Client: The site that interests me has a tyrosine at the start of a helix, with a loop alongside. The target is a bacterial aromatic-ring-hydroxylating dioxygenase subunit beta, and the design is a 91-residue minibinder.

Target sequence: MSDLAIDTTPEQQRELERFYFHEARLLDNRQYQQWLALVAPEVEYIMPSRVNAMVDNRERGNEHMISVERELEGLGSQGSPIREEGYIHLMLRVERAFKINSWSENPPPRTRRIVGNVELMGSDGVERQVLSNFHLHYARPGSADFLYCGQRRDTLLATEEGLRIRRREVVLDYSDIEYPTLGLLF

Starting binder: SEELEIAEVLVKYGREVIEKSEKGEEDPKKLVRVLAKAKKQEEFLKTKRFEALMEILTTRSDLSNKTIIEYLKKVLKVLEEAEKRLEREEQ

Computed backbone of the complex, before any changes:
Amino acid sequence: MSDLAIDTTPEQQRELERFYFHEARLLDNRQYQQWLALVAPEVEYIMPSRVNAMVDNRERGNEHMISVERELEGLGSQGSPIREEGYIHLMLRVERAFKINSWSENPPPRTRRIVGNVELMGSDGVERQVLSNFHLHYARPGSADFLYCGQRRDTLLATEEGLRIRRREVVLDYSDIEYPTLGLLF
Amino acid sequence: SEELEIAEVLVKYGREVIEKSEKGEEDPKKLVRVLAKAKKQEEFLKTKRFEALMEILTTRSDLSNKTIIEYLKKVLKVLEEAEKRLEREEQ
Repeated sequence: MSDLAIDTTPEQQRELERFYFHEARLLDNRQYQQWLALVAPEVEYIMPSRVNAMVDNRERGNEHMISVERELEGLGSQGSPIREEGYIHLMLRVERAFKINSWSENPPPRTRRIVGNVELMGSDGVERQVLSNFHLHYARPGSADFLYCGQRRDTLLATEEGLRIRRREVVLDYSDIEYPTLGLLF
Repeated sequence: SEELEIAEVLVKYGREVIEKSEKGEEDPKKLVRVLAKAKKQEEFLKTKRFEALMEILTTRSDLSNKTIIEYLKKVLKVLEEAEKRLEREEQ
């Protein structure tokens, strides 16, 4: 996929932004079944692990020395991702959300997602490659707040009923993931 | 176990899609696509019966929705049997 964003009309840009704003609202309002309706049955949902890669001074002057991709594991054959899921695994996460744990998920956490920097990176008329950045504020009564920051690298499938997430790569800005992260949908 | 939880979700989802498809409210091919992906990801689904049924569902383009639903009902029975087997293994 090209590393250059392609030009969009205001209408094309608005369509993409409305999709992400709608998705964020569904998740923040805990409307998880409605969120699953935005997900394609063929979805690939991947969250690479992120390591604290050391910079080697012998590679001084080379852009690959500090590239973000050096820190990511599990997108190819190297390492394991934190999450590599299909539609049934996302359904399982939604089912688990309705099984309230009396001491860990009750009362439910409050979230607020801010999504921005939406860029169209490629399109063949059926599928679109789209980048978006997010900040997810997470608050549980009686606990410290968390802020999760990252990027989604999406393939969105055009259907008669709207856009669907066909593939999502979630790149978090942290290598040491706090436990609430594993239960979140990004 | 996570395998049992996945089996339970597949049975529940399969029943829902089949029921809605019989009413014309859902495309039964949606379930075929979910199961095709699940087959690649879940070892407990890699049995001769499940593979044979999925091959028919994924390679035949000439099937009516009615016929697809009938094959999916057979798949659902396989999933229910797998669910029961997994339950016994955890006792």

How do they fit together?

Consultant: All the structures and outcomes here are computed predictions, with no measurement behind them. On the binder's first helix, Glu2, Ile6, Val9, Leu10 and Tyr13 cover the target's Tyr87, Ile88, Met91 and Leu92. Binder Glu5 and Lys12 form salt bridges with target Arg96 and Glu95, respectively. The second helix runs from the target's Pro41 and Glu42 toward its His89.

Client: What does V34A do in the binder's second helix?

Consultant: Predicted binding is about the same, so the starting design remains the current lead. Valine rests against target Pro41 and Tyr87, whereas alanine only grazes Pro41 and Ile88. Meanwhile, binder Tyr13 picks up target Ile88, and binder Gln41 hydrogen-bonds to the backbone of target Glu84, which may offset the loss.

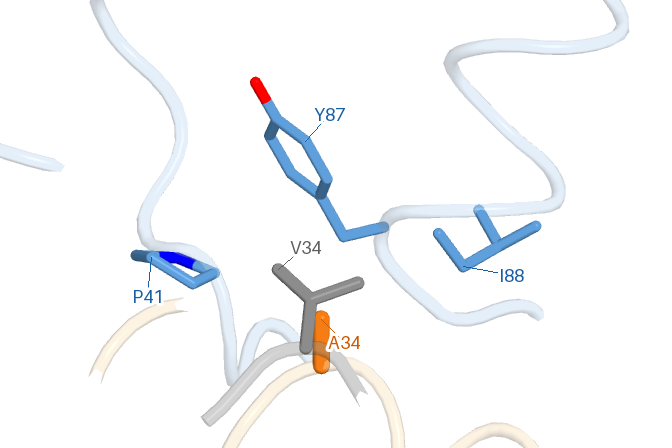
V34A near target Pro41, Tyr87 and Ile88, with the old side chain gray, the new one orange and target residues blue. These views use one predicted model apiece and draw its polar contacts as dashes; a bond that most other predictions lack is treated as absent in the text.

Client: And Q41G, at the end of that helix?

Consultant: It makes no real difference to predicted binding and is not kept. Glycine gives up the glutamine's contact with target His89, but binder Val34 and Glu42 settle against target Ile88. The glutamine side chain appears dispensable.

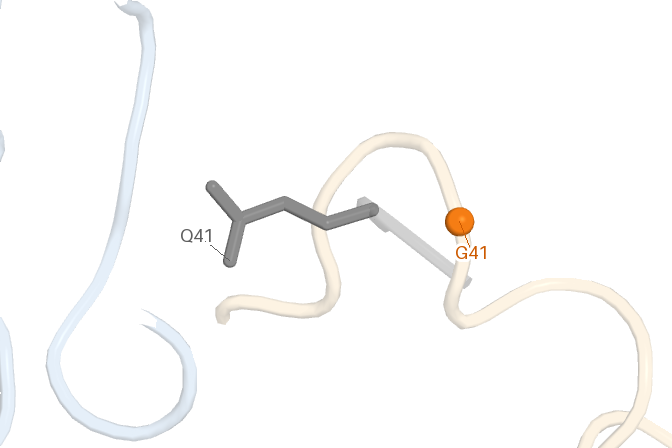
Q41G, with the old binder laid onto the new pose and no target residue close enough to draw.

Client: How about Y13V, in the first helix?

Consultant: That mutation is predicted to destabilize the complex. Tyrosine spans target Tyr87 and Met91, while valine reaches only Met91. A short, branched side chain probably covers too little of this hydrophobic surface.

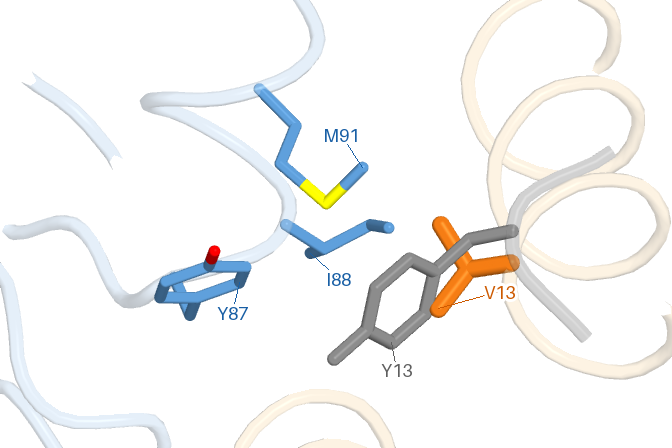
Y13V beside target Tyr87, Ile88 and Met91.

Client: What happens with K30G, in the second helix?

Consultant: Predicted binding is weaker. Lysine lies against target Pro41, which glycine hardly reaches, and a new hydrogen bond from binder Lys37 to the backbone of target Val43 does not make up the difference. Lysine's long carbon chain may provide useful packing, and glycine may also loosen the helix.

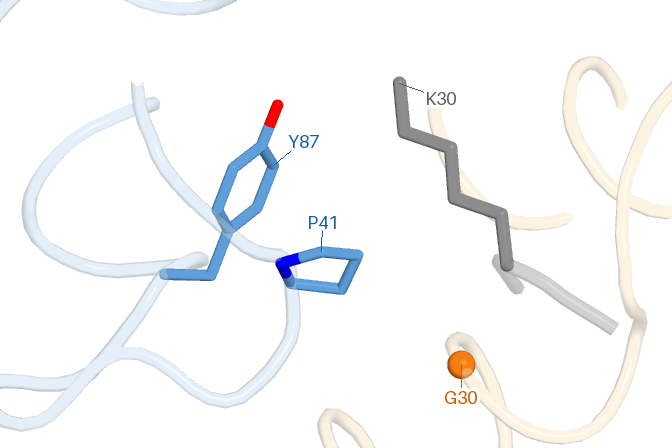
K30G with target Pro41 and Tyr87.

Client: E5K reverses a charge on the first helix. How does that mutant fare?

Consultant: It is predicted to bind more weakly than the current lead. Both side chains touch target Leu92, but the salt bridge to target Arg96 gives way to neighboring positive charges. Attraction has likely become repulsion.

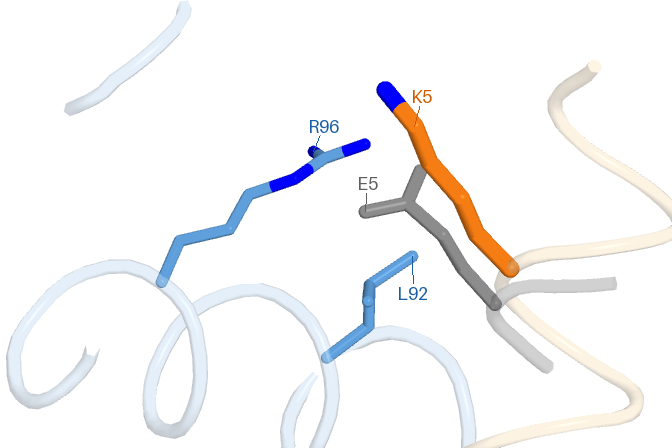
E5K with target Leu92 and Arg96.

Client: Back at binder position 34, what about V34T?

Consultant: The complex is predicted to be less stable. Threonine keeps the contact with target Tyr87 and loses the one with Pro41. Alanine gives up packing too, without a penalty, so that loss alone is an unlikely explanation. Threonine's hydroxyl may be costly to bury in these largely nonpolar surroundings.

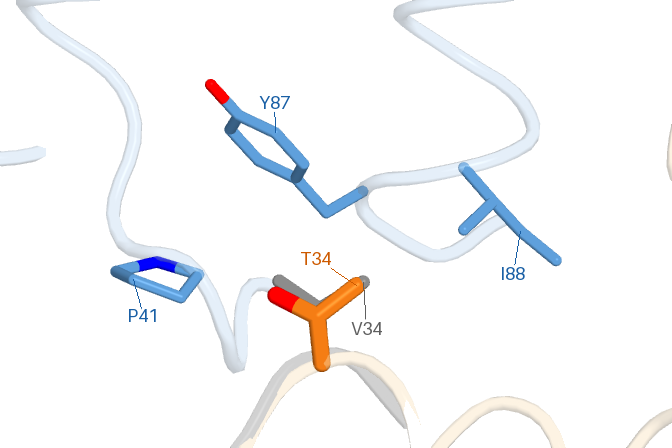
V34T among target Pro41, Tyr87 and Ile88.

Client: And E42K, in the binder's loop after the second helix?

Consultant: Predicted binding weakens. The binder's Glu42 hydrogen-bonds to target His89, whereas lysine finds no lasting partner. Binder Gln41 also loses His89, although binder Val34 gains target Ile88. Since Q41G is tolerated, the missing hydrogen bond or the reversed charge is the likelier cause.

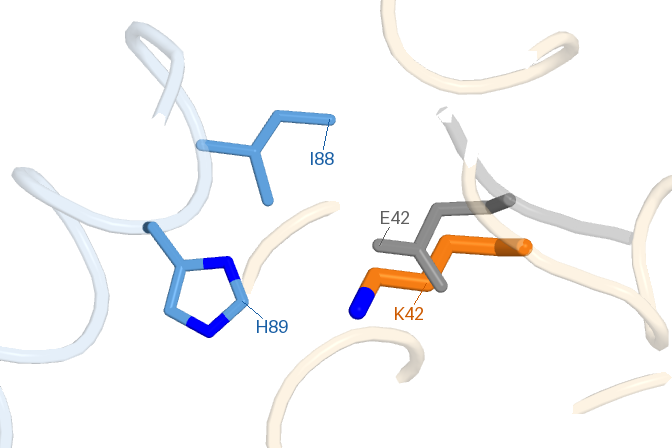
E42K near target Ile88 and His89.

Client: What does K37Q do, in the second helix?

Consultant: It is predicted to stabilize the complex, and this mutant becomes the current lead. Lysine only brushes target Glu42, Val43 and Glu44. Glutamine hydrogen-bonds to the backbone of target Glu42, Val43 and Tyr87, and fits against Glu42 and Gly86. Its amide can both donate and accept hydrogen bonds, which probably lets it link the target's loop to the start of the helix. Lysine's amino group can only donate.

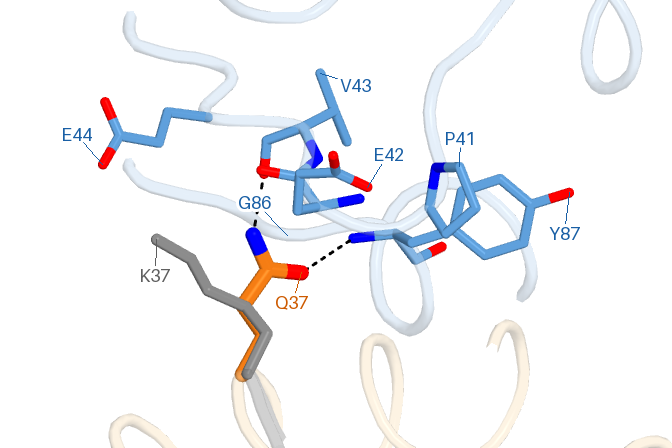
K37Q with target Pro41, Glu42, Val43, Glu44, Gly86 and Tyr87.

Client: With Gln37 in place, what comes of E19A in the first helix?

Consultant: Predicted binding is essentially unchanged, and the mutation is not carried forward. Neither glutamate nor alanine engages the target consistently from this position.

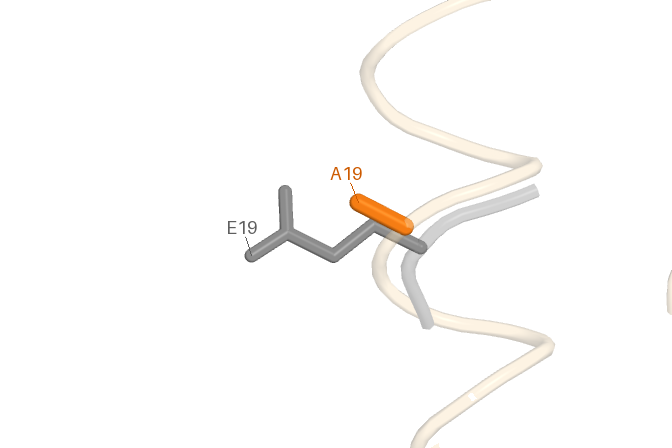
E19A, with no target residue near enough to be drawn.

Client: How does E5Y turn out?

Consultant: Predicted binding is far weaker. Tyrosine still lies against target Leu92 but cannot form the salt bridge with Arg96, and binder Glu2 loses its own contact with that leucine. Together with E5K, this suggests that position 5 needs its negative charge. The ring's bulk may add to the damage.

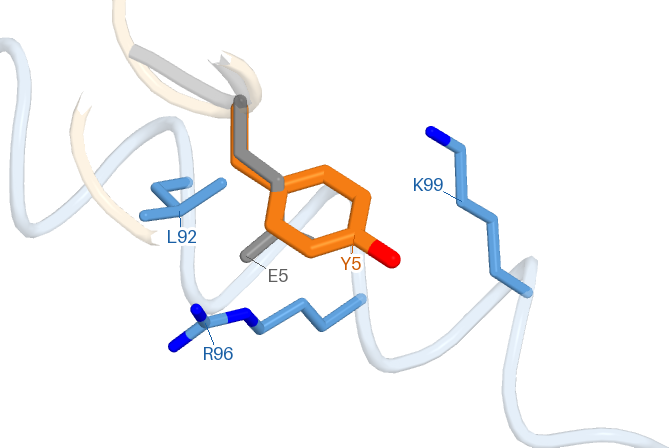
E5Y alongside target Leu92, Arg96 and Lys99.

Client: What about an aromatic ring in the second helix, with V34F?

Consultant: That is predicted to destabilize the complex severely. Phenylalanine trades valine's contact with target Pro41 for Ile88 and Met91 while keeping Tyr87, and binder Ile6 gains target Leu92. However, binder Arg33 comes off target Pro41, and binder Gln37 loses its hydrogen bonds to target Glu42 and Val43. The ring seems to wedge the helix away from the target's loop, costing more than the added packing returns.

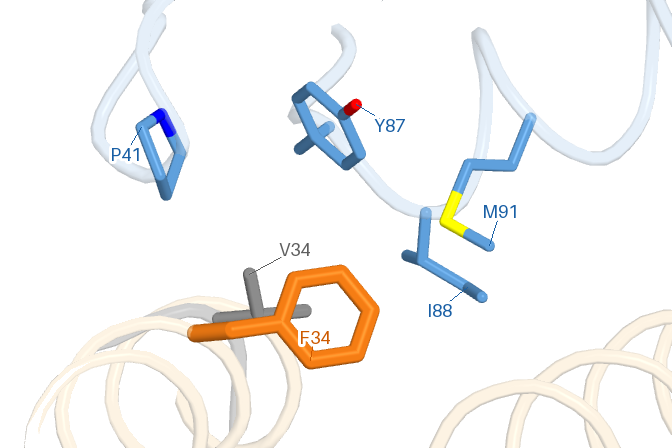
V34F amid target Pro41, Tyr87, Ile88 and Met91.

Client: And Q37W, a turn farther along?

Consultant: This mutant has weaker predicted binding than the current lead. Tryptophan leans on target Glu42 and Glu44 but makes none of glutamine's backbone hydrogen bonds. A broad ring is apparently a poor substitute for a well-placed amide.

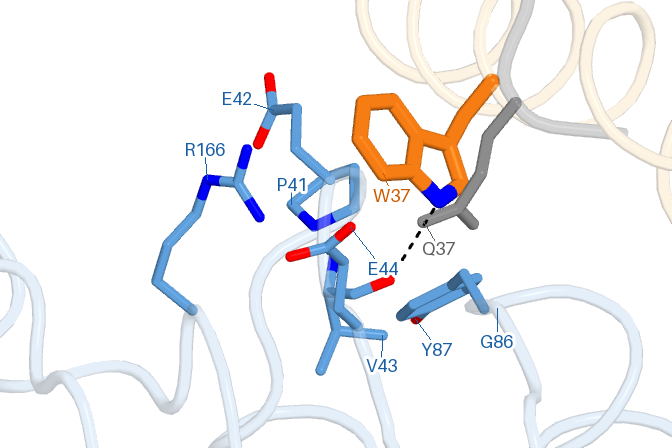
Q37W with target Pro41, Glu42, Val43, Glu44, Gly86, Tyr87 and Arg166.

Client: I6L swaps one isomer for another in the first helix. What is the result?

Consultant: Predicted binding is stronger, so the current lead now carries both K37Q and I6L. In the previous lead, isoleucine merely skims target Ile88, His89 and Leu92, whereas leucine nestles against them. Binder Ala38 also gains contact with target Ile88, while binder Val9 loses it. Leucine branches farther from the backbone, which probably puts its methyl groups where this surface can meet them.

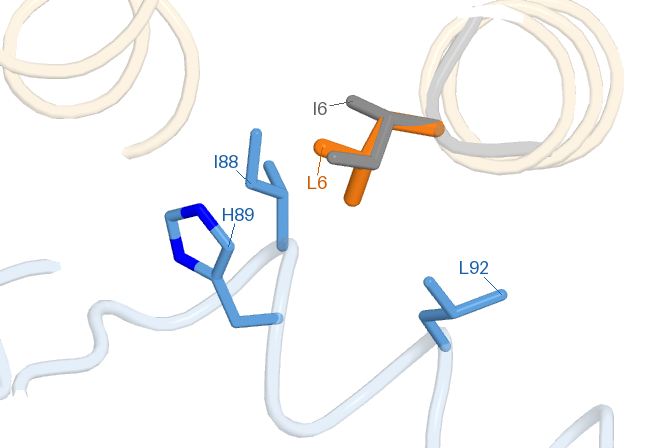
I6L facing target Ile88, His89 and Leu92.

Client: What does V9W do on that same helix?

Consultant: A large loss of stability is predicted for the complex. Valine sits against target Met91, Leu92 and Glu95, and tryptophan lets go of Met91. Binder Glu2 loses both target Leu92 and a salt bridge to Arg96, and the bridge from binder Lys12 to target Glu95 breaks too. Binder Gln41 does gain a hydrogen bond to the backbone of target Glu84. The ring is probably too large for the space and pries the helices apart.

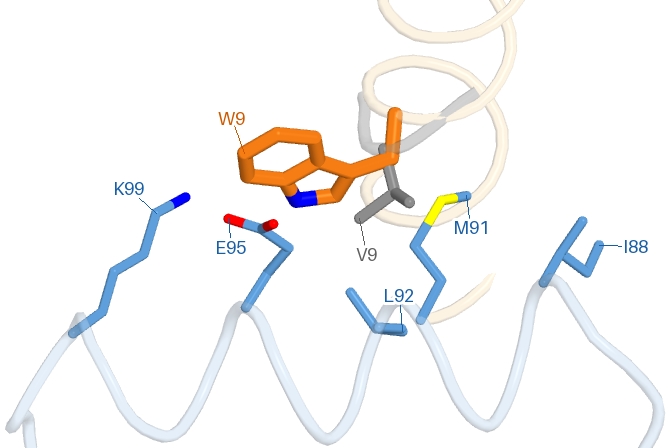
V9W with target Ile88, Met91, Leu92, Glu95 and Lys99.

Client: And its neighbor, E8Q?

Consultant: Predicted binding holds level, and the current lead stands. Neither side chain has a persistent partner on the target, which may be why this charge matters so much less than that of binder Glu5.

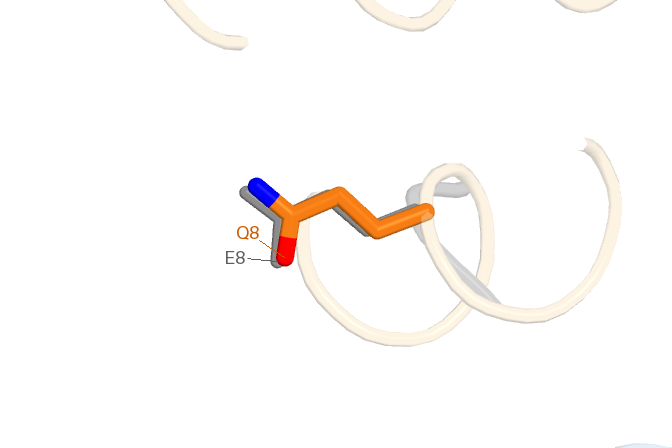
E8Q, with no target residue within drawing distance.

Client: What about G14A, also in the first helix?

Consultant: Its predicted effect is neutral, so glycine stays. Neither residue holds a contact with the target, though binder Leu10 slips off target Ile88 in the mutant. Alanine generally favors helices more than glycine does, but no benefit shows here.

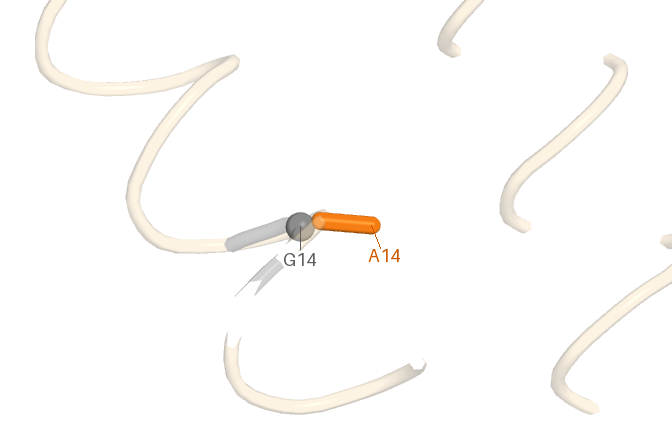
G14A, with no target residue close enough to show.

Client: How does Q37W fare now that the binder has Leu6?

Consultant: It is again predicted to destabilize the complex. Tryptophan now reaches target Arg166 as well as Glu42 and Glu44, yet the backbone hydrogen bonds are still lost. Getting this outcome in both backgrounds supports the idea that those bonds are what makes glutamine useful.

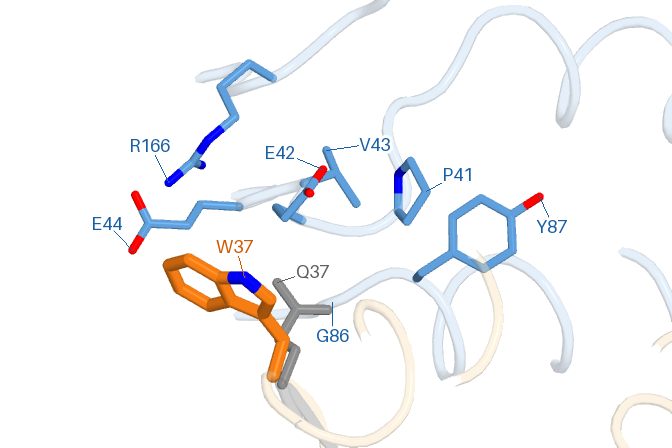
Q37W in the Leu6 binder, with target Pro41, Glu42, Val43, Glu44, Gly86, Tyr87 and Arg166.

Client: Which design is best overall?

Consultant: The one with I6L and K37Q. Its predicted binding is far stronger than the starting design's, and its interface is modelled with confidence.

Final binder: SEELELAEVLVKYGREVIEKSEKGEEDPKKLVRVLAQAKKQEEFLKTKRFEALMEILTTRSDLSNKTIIEYLKKVLKVLEEAEKRLEREEQ

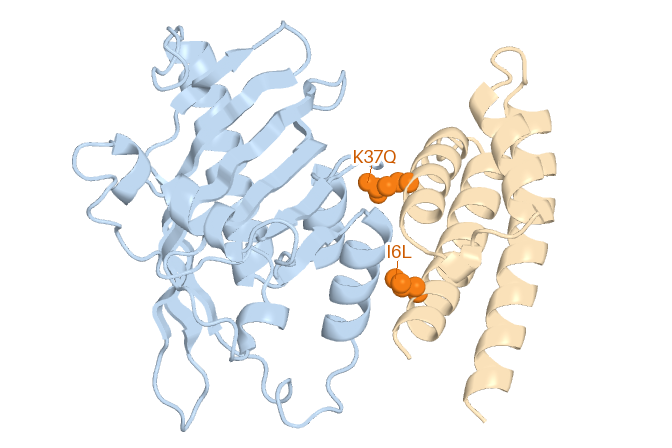
The whole final complex, with the target pale blue, the binder pale orange and the side chains changed by I6L and K37Q as orange spheres.

Client: So what does this target want from a binder?

Consultant: Along the target's helix, the predictions favor hydrophobic side chains of matching size and shape: leucine at binder position 6 against target Ile88, His89 and Leu92, a compact valine at 9, and tyrosine at 13 over target Met91. Complementary charges border that patch. Glutamate at binder position 5, facing target Arg96, has the clearest support, and the model also pairs binder Glu2, Lys12 and Arg33 with target Arg96, Glu95 and Glu42, respectively.

Near the target's loop, they favor glutamine at binder position 37 to hydrogen-bond with the backbone, a small nonpolar residue at 34, and lysine at 30 against target Pro41. The binder's own Glu42 is best kept for target His89.

They disfavor large rings at binder positions 5, 9, 34 and 37, lysine at 5 or 42, threonine at 34, and cutting back the side chains at 13 or 30. The changes at 8, 14, 19 and 41 make little difference. Added packing is expected to help when it leaves the surrounding hydrogen bonds and salt bridges intact.